Engineer: The target is a Sushi domain-containing protein from Neoptera.

Target sequence: MRVAAVLCPPPLPPVNGRLVDEGPHYQVGSTVQFTCNERHQLVGESSIVCTETGFWSHPPPFCKARCPYPGDPEHGRIAPVKFSYEPGDHLKVTCATGYVVKMEARSPQCRVDGTWSEKVPECRSYRDV

Starting minibinder: SPSEKEITKAFARIRKKYPKAQDYEAAWEEGEAEFPELSEKEVDKYNVKGWKMLTKYLAKLRQ

Computed backbone of the complex, before any changes:
Amino acid sequence: MRVAAVLCPPPLPPVNGRLVDEGPHYQVGSTVQFTCNERHQLVGESSIVCTETGFWSHPPPFCKARCPYPGDPEHGRIAPVKFSYEPGDHLKVTCATGYVVKMEARSPQCRVDGTWSEKVPECRSYRDV
Amino acid sequence: SPSEKEITKAFARIRKKYPKAQDYEAAWEEGEAEFPELSEKEVDKYNVKGWKMLTKYLAKLRQ
Repeated sequence: MRVAAVLCPPPLPPVNGRLVDEGPHYQVGSTVQFTCNERHQLVGESSIVCTETGFWSHPPPFCKARCPYPGDPEHGRIAPVKFSYEPGDHLKVTCATGYVVKMEARSPQCRVDGTWSEKVPECRSYRDV
Repeated sequence: SPSEKEITKAFARIRKKYPKAQDYEAAWEEGEAEFPELSEKEVDKYNVKGWKMLTKYLAKLRQ
């Protein structure tokens, strides 16, 4: 006499991400792990478990494009400071006393593909006129 | 500012609007737009709570 096992549907890999270990069947207690591609941050749970209901414990995560923390320039600081930045975020540079940003320098903005539009501008000494 | 009950109810409504597992991002974005005061961690918390409420409801319908 057979008892039918409860299965969870195979999760779709997230856009700009992947499953770590794929299987054909996911029974109660099975886990699935997710990672995101470069310049994407995983949002949600990186690991989910098949529950007795036949639904995953959490929805599969998604991968959101993020720009990396670029670091402070020499003789200056960036603001705001975050671990990662969303598309559309801008950086502001404040230079230490005696240093300035070139007038033509543009503020870096995080692009939709997770890259910065510009390098962080340099802080130059007044004496380098 | 909204209460925890108000936020929970709103995310439950949002998850019903976006019921598929792959709709998590769309549900997230709608919740973030409706409650711009929430941090990313809070949006995730309430979105997961809404998912668990929805799947519990759907599991009962199968009974």

All structures here are computed models, and the binding outcomes are predicted from them rather than measured.

The first design makes the binder substitutions R15H/E25R/N47D. Glu25, on helix 2, rests against target Phe62, while Arg15 and Asn47 have no steady partner. Is predicted binding stronger or weaker?

Analyst: Much weaker, so the starting design remains the current lead. No reliable bound arrangement emerges, and the contacts don't reveal why.

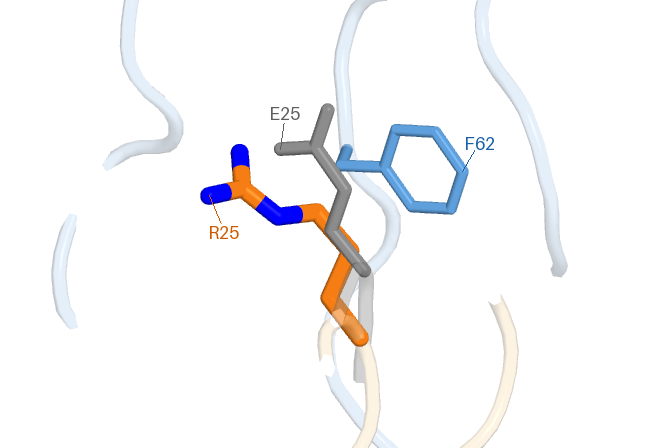
E25R is overlaid on the earlier pose beside target Phe62, with the old side chain gray, the new one orange and target residues blue. Only one of the repeated predictions is pictured each time, with dashes for its possible hydrogen bonds; the discussion ignores those that don't recur across predictions.

Engineer: In E25K/W28F/T55I, the original Glu25 touches target Phe62, Trp28 covers target Val43 and Phe62, and Thr55 meets target Phe55. Is it predicted to bind worse than the current lead?

Analyst: Yes, far worse, with no dependable placement. Disturbing the packing around both target phenylalanines at once may be too much.

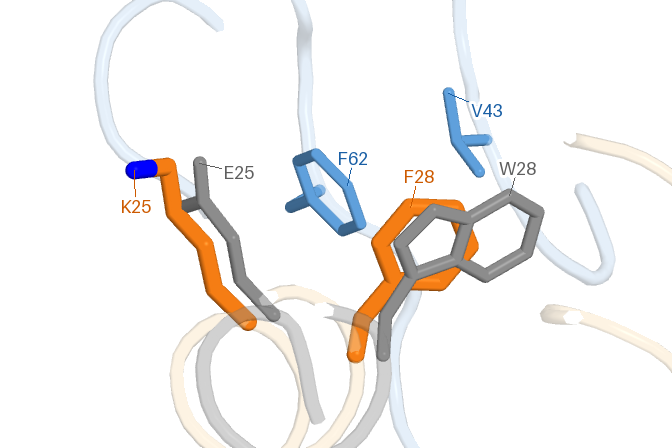
W28F and E25K appear with target Val43 and Phe62.

Engineer: E25F/E40Q/L58I replaces Glu25 at target Phe62 and, on helix 3, Leu58 at target Phe55 and Glu40, which forms a salt bridge with target Arg66 near target Glu86. Is it an upgrade?

Analyst: No, a large predicted downgrade. The complex is too uncertain to tell whether lost charge or altered packing matters.

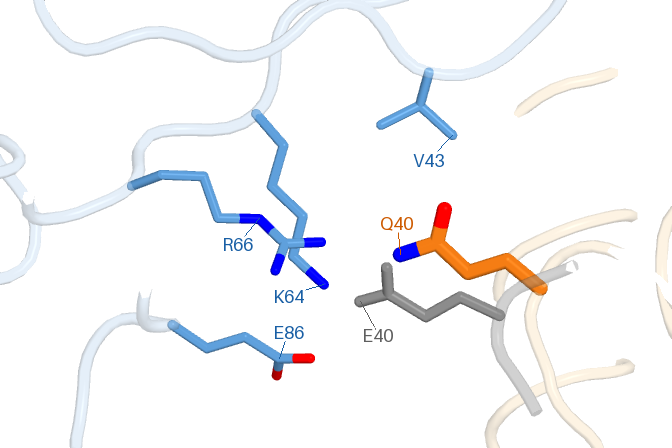
E40Q is overlaid on the earlier pose near target Lys64, Arg66 and Glu86.

Engineer: How does W28F/W51M/R62L fare? Trp28 lies on target Val43 and Phe62. Trp51 hydrogen-bonds to the target's Trp56 backbone and meets its His58 and Pro59, while Arg62 bonds to the target's Thr53 backbone and touches its Phe55.

Analyst: Far worse in the prediction, with no settled binding mode. Methionine and leucine side chains cannot donate those hydrogen bonds, which may contribute.

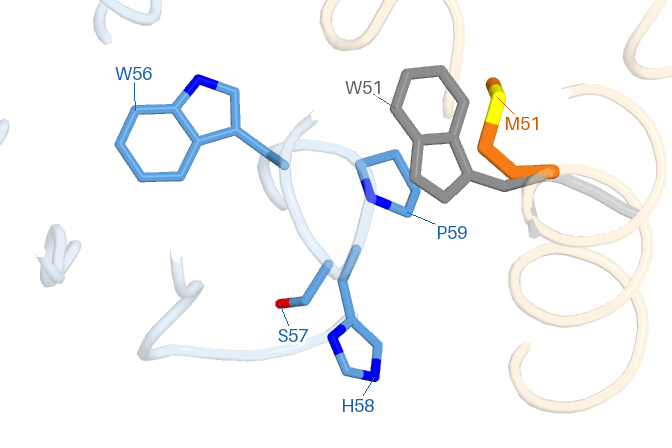
W51M is overlaid on the earlier pose with target Trp56, His58 and Pro59.

Engineer: E40Y/V48Q/T55L runs along helix 3, where Glu40 pairs with target Arg66, Val48 touches target His58 and Thr55 meets target Phe55. Stronger or weaker?

Analyst: Much weaker, as modelled, and its position is unresolved. Polar glutamine may suit the histidine ring less than compact valine does, though that substitution isn't isolated.

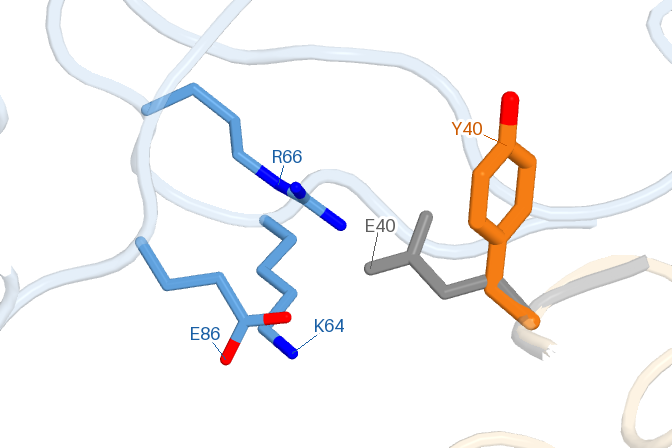
E40Y is set on the earlier pose near target Lys64, Arg66 and Glu86.

Engineer: E25Q/E40D/L58N changes the residues meeting target Phe62, Arg66 and Phe55, respectively. Is it worse than the current lead?

Analyst: Yes, predicted binding is far worse, with no trustworthy fit. Short, polar asparagine might cover target Phe55 poorly, but the other substitutions could share the blame.

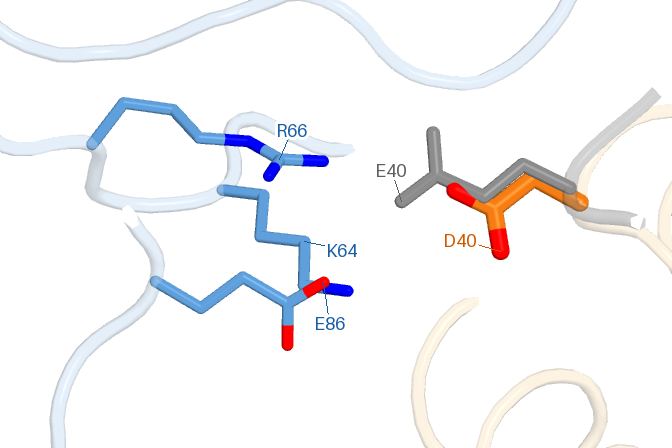
E40D is shown with target Lys64, Arg66 and Glu86.

Engineer: Is E25D/E32D/K52W an upgrade? Glu25 sits on target Phe62, Glu32 grazes target Lys64, and Lys52 lies against target His58.

Analyst: No, a steep computed downgrade that leaves the interface undefined. Rigid tryptophan may not fit where flexible lysine does, and the aspartates shorten the reach of helix 2.

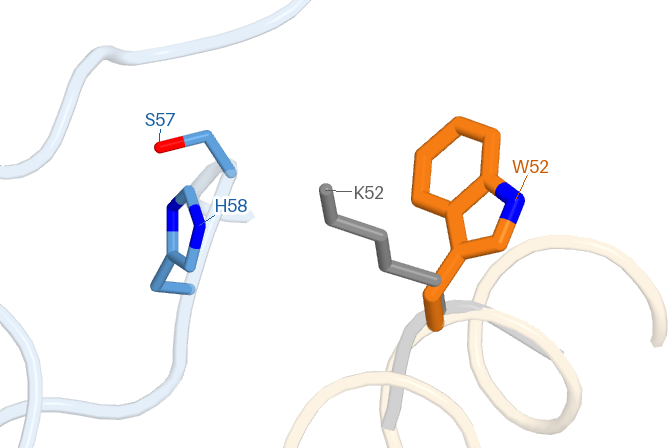
K52W is overlaid on the earlier pose beside target Ser57 and His58.

Engineer: E40W/K52S/R62N replaces the partners of target Arg66 and His58, along with the arginine that reaches target Thr53 and Phe55. How does it fare?

Analyst: Far worse by prediction, without a convincing complex. Serine and asparagine may be too short to span the gaps that lysine and arginine cross.

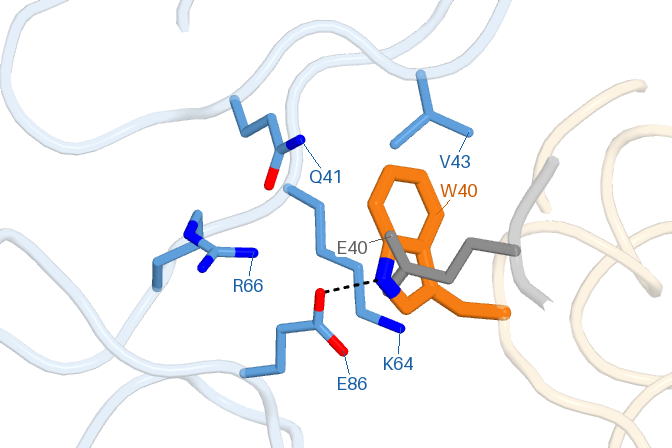
E40W appears among target Gln41, Val43, Lys64, Arg66 and Glu86.

Engineer: For R15K/E32A/R62Y, Arg15 has no steady partner, Glu32 brushes target Lys64, and Arg62 engages the target's Thr53 backbone and Phe55 ring. Stronger or weaker?

Analyst: Weaker, the prediction says. None of the new residues keeps a steady target contact. Losing the hydrogen bond and packing of binder Arg62 is the likeliest cause, since tyrosine replaces neither.

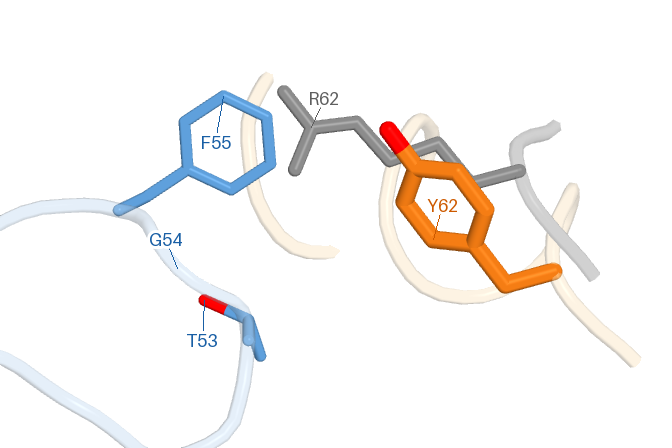
R62Y is shown with target Thr53, Gly54 and Phe55.

Engineer: E40K/D44Y/K52D alters Glu40, paired with target Arg66, Asp44, which skims target Gly44, and Lys52 on target His58. Is it worse?

Analyst: Yes, far worse in the model, with no clear docking position. Reversing charges on helix 3 while adding a bulky ring could disrupt that face, but the effects can't be separated.

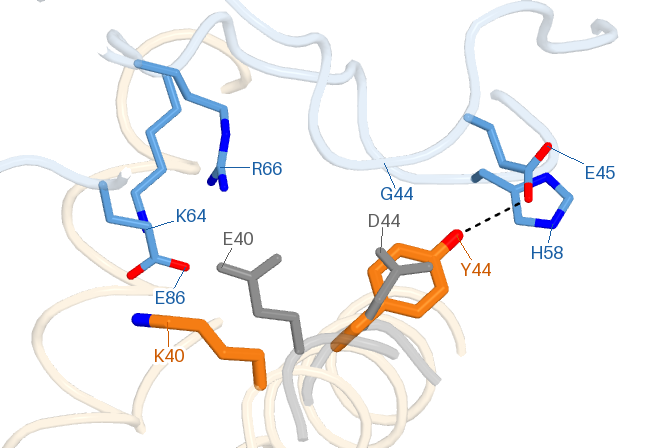
D44Y and E40K appear with target Gly44, His58, Lys64, Arg66 and Glu86.

Engineer: E25Q/W28Y/E40D changes Glu25 on target Phe62, Trp28 on target Val43 and Phe62, and Glu40 at target Arg66. An upgrade?

Analyst: More of a predicted sidegrade, so the current lead stays. Binder Gln25 and Tyr28 keep the same packing partners, while Asp40 only brushes target Lys64 and Arg66. This suggests that a smaller aromatic can cover the hydrophobic strand surface and that the salt bridge is dispensable.

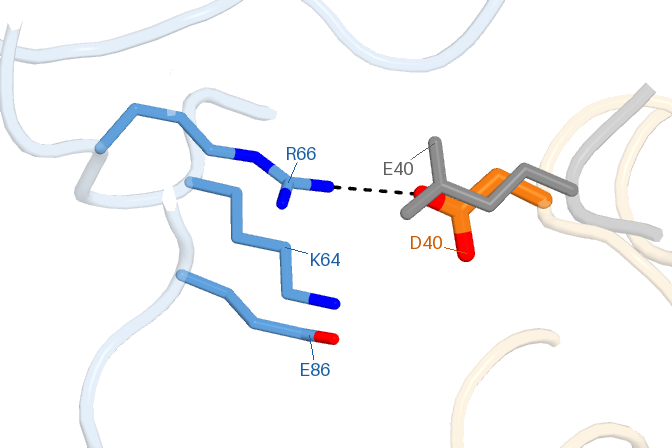
E40D is drawn beside target Lys64, Arg66 and Glu86.

Engineer: How does A21I/E25D/R62Q compare? Ala21, on helix 1, touches target Pro60, Glu25 meets target Phe62, and Arg62 reaches target Thr53 and Phe55.

Analyst: It is expected to bind far worse and has no reliable placement. Branched isoleucine may crowd the proline, and the other side chains lose reach.

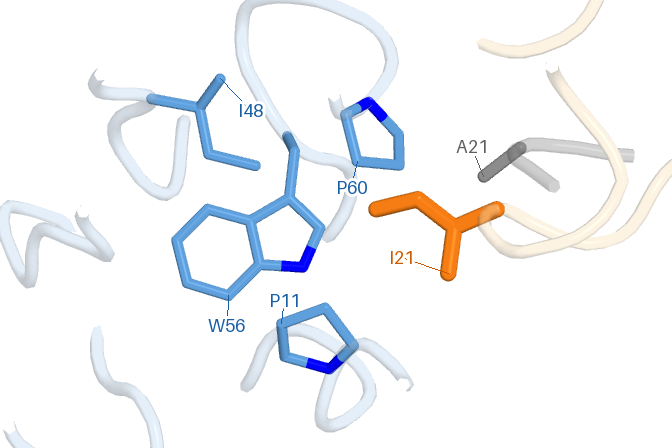
A21I appears with target Pro11, Ile48, Trp56 and Pro60.

Engineer: In Y24L/E25N/A59M, Tyr24 starts against target Pro59 and Phe62, Glu25 against the same phenylalanine, and Ala59 against target Thr53. Stronger or weaker?

Analyst: Much weaker by prediction, with uncertain geometry. Aromatic rings often sit well on proline, so leucine may be a poor substitute, and methionine needs more room than alanine.

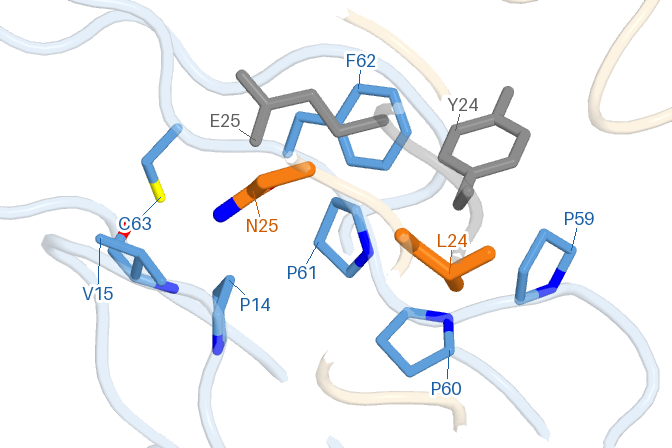
Y24L and E25N are shown with target Pro59, Pro60, Phe62 and Cys63.

Engineer: Y24H/W28N/K52Q replaces the aromatics covering target Val43, Pro59 and Phe62, plus the lysine on target His58. Is it worse than the current lead?

Analyst: Yes, computed binding is far worse, and no credible complex forms. More polar side chains on helix 2 probably suit this hydrophobic patch poorly.

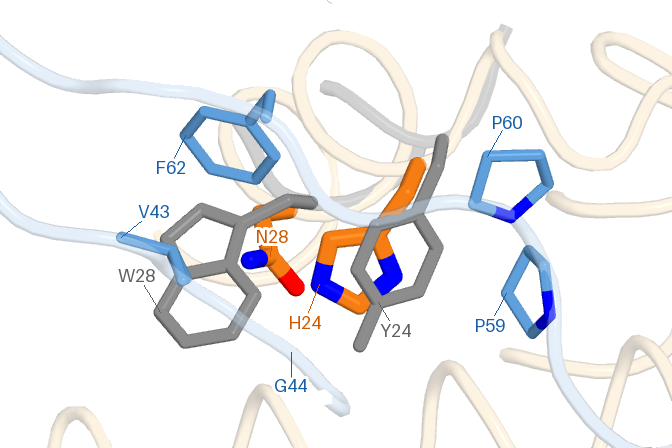
Y24H and W28N are overlaid on the earlier pose with target Val43, Pro59 and Phe62.

Engineer: Is R15H/E25R/E34L an upgrade? Glu25 touches target Phe62, while Arg15 and Glu34 make no steady target contact.

Analyst: Yes, a predicted upgrade, and it becomes the current lead. Binder Arg25 keeps the packing on target Phe62 and adds a hydrogen bond to the target's Cys63 backbone. Binder Tyr24 also gains contact with target Pro60, while His15 and Leu34 have no steady partners.

Arginine plausibly helps because its long chain can lie along a ring while its tip donates a hydrogen bond. Yet R15H/E25R fares badly alongside N47D in the first design, so context matters.

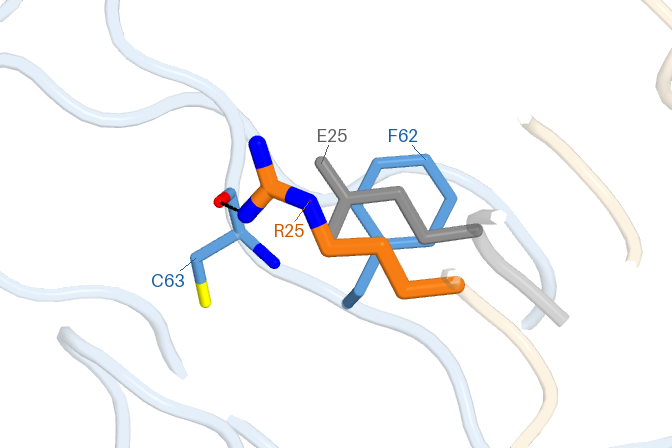
E25R is shown with target Phe62 and Cys63.

Engineer: On that lead, Q22W/V48K/W51H changes loop residue Gln22 at target Leu12, Val48 at target His58, and Trp51, which bonds to the target's Trp56 backbone and lies against its Trp56, His58 and Pro59. How does it fare?

Analyst: Far worse as modelled, with no dependable orientation. Histidine can donate a hydrogen bond but may lack tryptophan's reach and surface. The larger residues at binder positions 22 and 48 could also interfere.

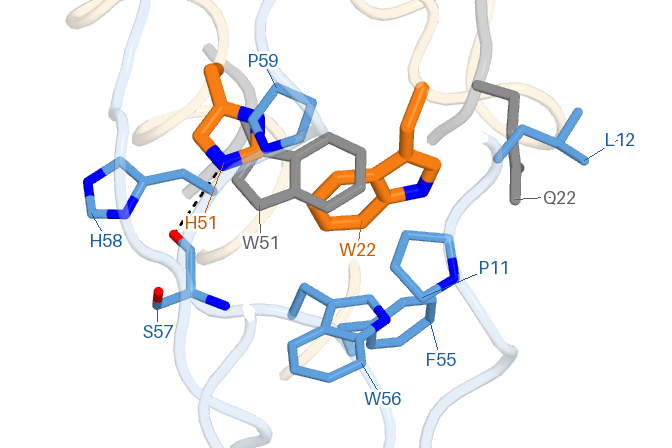
W51H and Q22W appear with target Leu12, Trp56, His58 and Pro59.

Engineer: T8I/P19L/N47D changes Thr8 and Pro19 on helix 1 and Asn47 on helix 3, none in steady contact with the target. Stronger or weaker?

Analyst: Stronger by prediction, so these substitutions join the current lead. Binder Leu19 now rests on target Phe55, Asp47 grazes target Pro59, and Ile8 has no steady partner. Leucine probably adds hydrophobic cover, and removing proline may steady the helix, though neither effect is isolated. This lead contains every substitution from the first design, and the contacts don't explain that design's poor result.

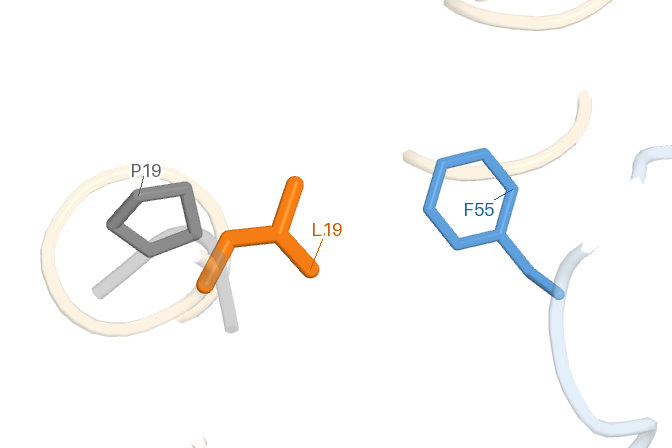
P19L is shown beside target Phe55.

Engineer: Consider Q22L/R25E/T55Y. Gln22 now bonds to the target's Pro10 backbone and touches its Leu12, Arg25 engages target Phe62 and Cys63, and Thr55 meets target Phe55. Is it worse?

Analyst: Yes, it is predicted to be worse. Binder Leu22 only skims target Pro10, Glu25 keeps target Phe62 but loses the backbone bond, and Tyr55 lies against target Thr53 and Phe55. The lost hydrogen bonds seem to outweigh any benefit from tyrosine's packing.

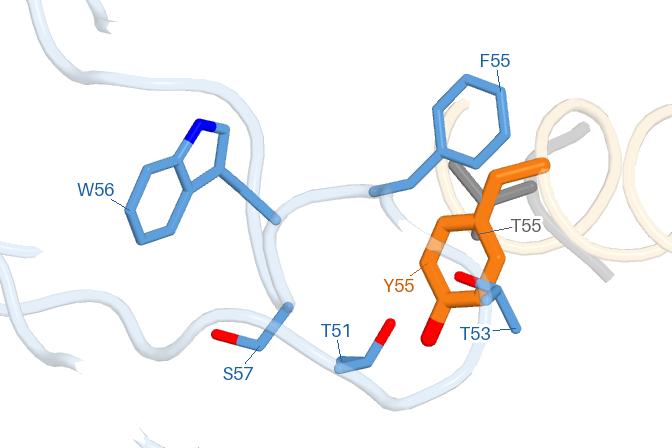
T55Y appears with target Thr53, Phe55 and Trp56.

Engineer: W28F/E40H/L58Q changes Trp28 on target Val43 and Phe62, Leu58 on target Phe55, and Glu40, now bridging to target Lys64 and Arg66 near target Glu86. An upgrade?

Analyst: No, a predicted sidegrade, and the current lead stays. Binder Phe28 and Gln58 retain their packing partners, while His40 has no steady contact. Relief of repulsion from target Glu86 may offset the lost salt bridges.

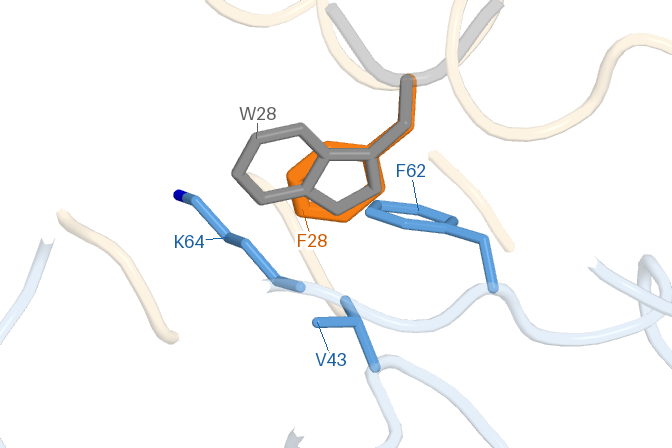
W28F is shown with target Val43, Phe62 and Lys64.

Engineer: Which design is best overall?

Analyst: The one carrying T8I/R15H/P19L/E25R/E34L/N47D. It is predicted to bind far better than the start, and its interface is modelled with confidence.

Final sequence: SPSEKEIIKAFARIHKKYLKAQDYRAAWEEGEALFPELSEKEVDKYDVKGWKMLTKYLAKLRQ

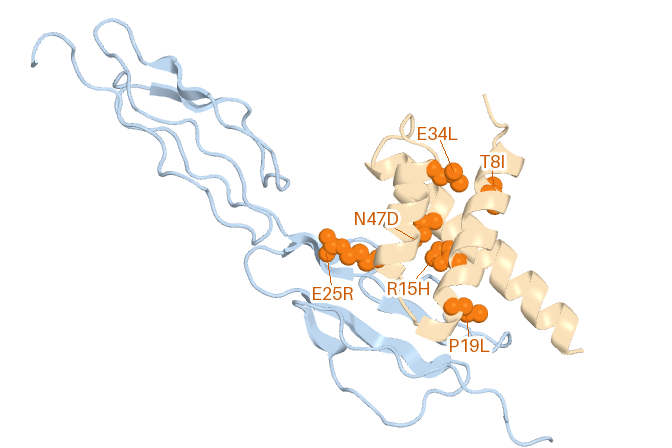
The whole final complex shows the target in pale blue and the binder in pale orange, with side chains that differ from the start as orange spheres.

Engineer: What does this target want from a binder?

Analyst: The predictions favor covering its exposed rings and hydrogen-bonding to the nearby backbone. On the target's strands, Val43 and Phe62 suit an aromatic at binder position 28, whether tryptophan, tyrosine or phenylalanine, next to a long donor such as Arg25 reaching target Cys63.

Along the target's loops, binder Leu19, Thr55, Leu58 and Arg62 surround target Phe55, and binder Val48, Trp51 and Lys52 surround target His58. The rings of binder His15 and Tyr24 end up on target Pro59 and Pro60, and small Ala59 meets target Thr53. Binder Gln22, Trp51 and Arg62 supply hydrogen bonds to the target backbone at Pro10, Trp56 and Thr53. The salt bridges of binder Glu40 look optional.

The predictions argue against removing those hydrogen-bonding side chains, putting small or strongly polar residues in place of the helix 2 aromatics, replacing binder Val48 or Lys52, or enlarging binder Ala21, Thr55 or Ala59. Because the substitutions always come in groups, each of these preferences remains an inference.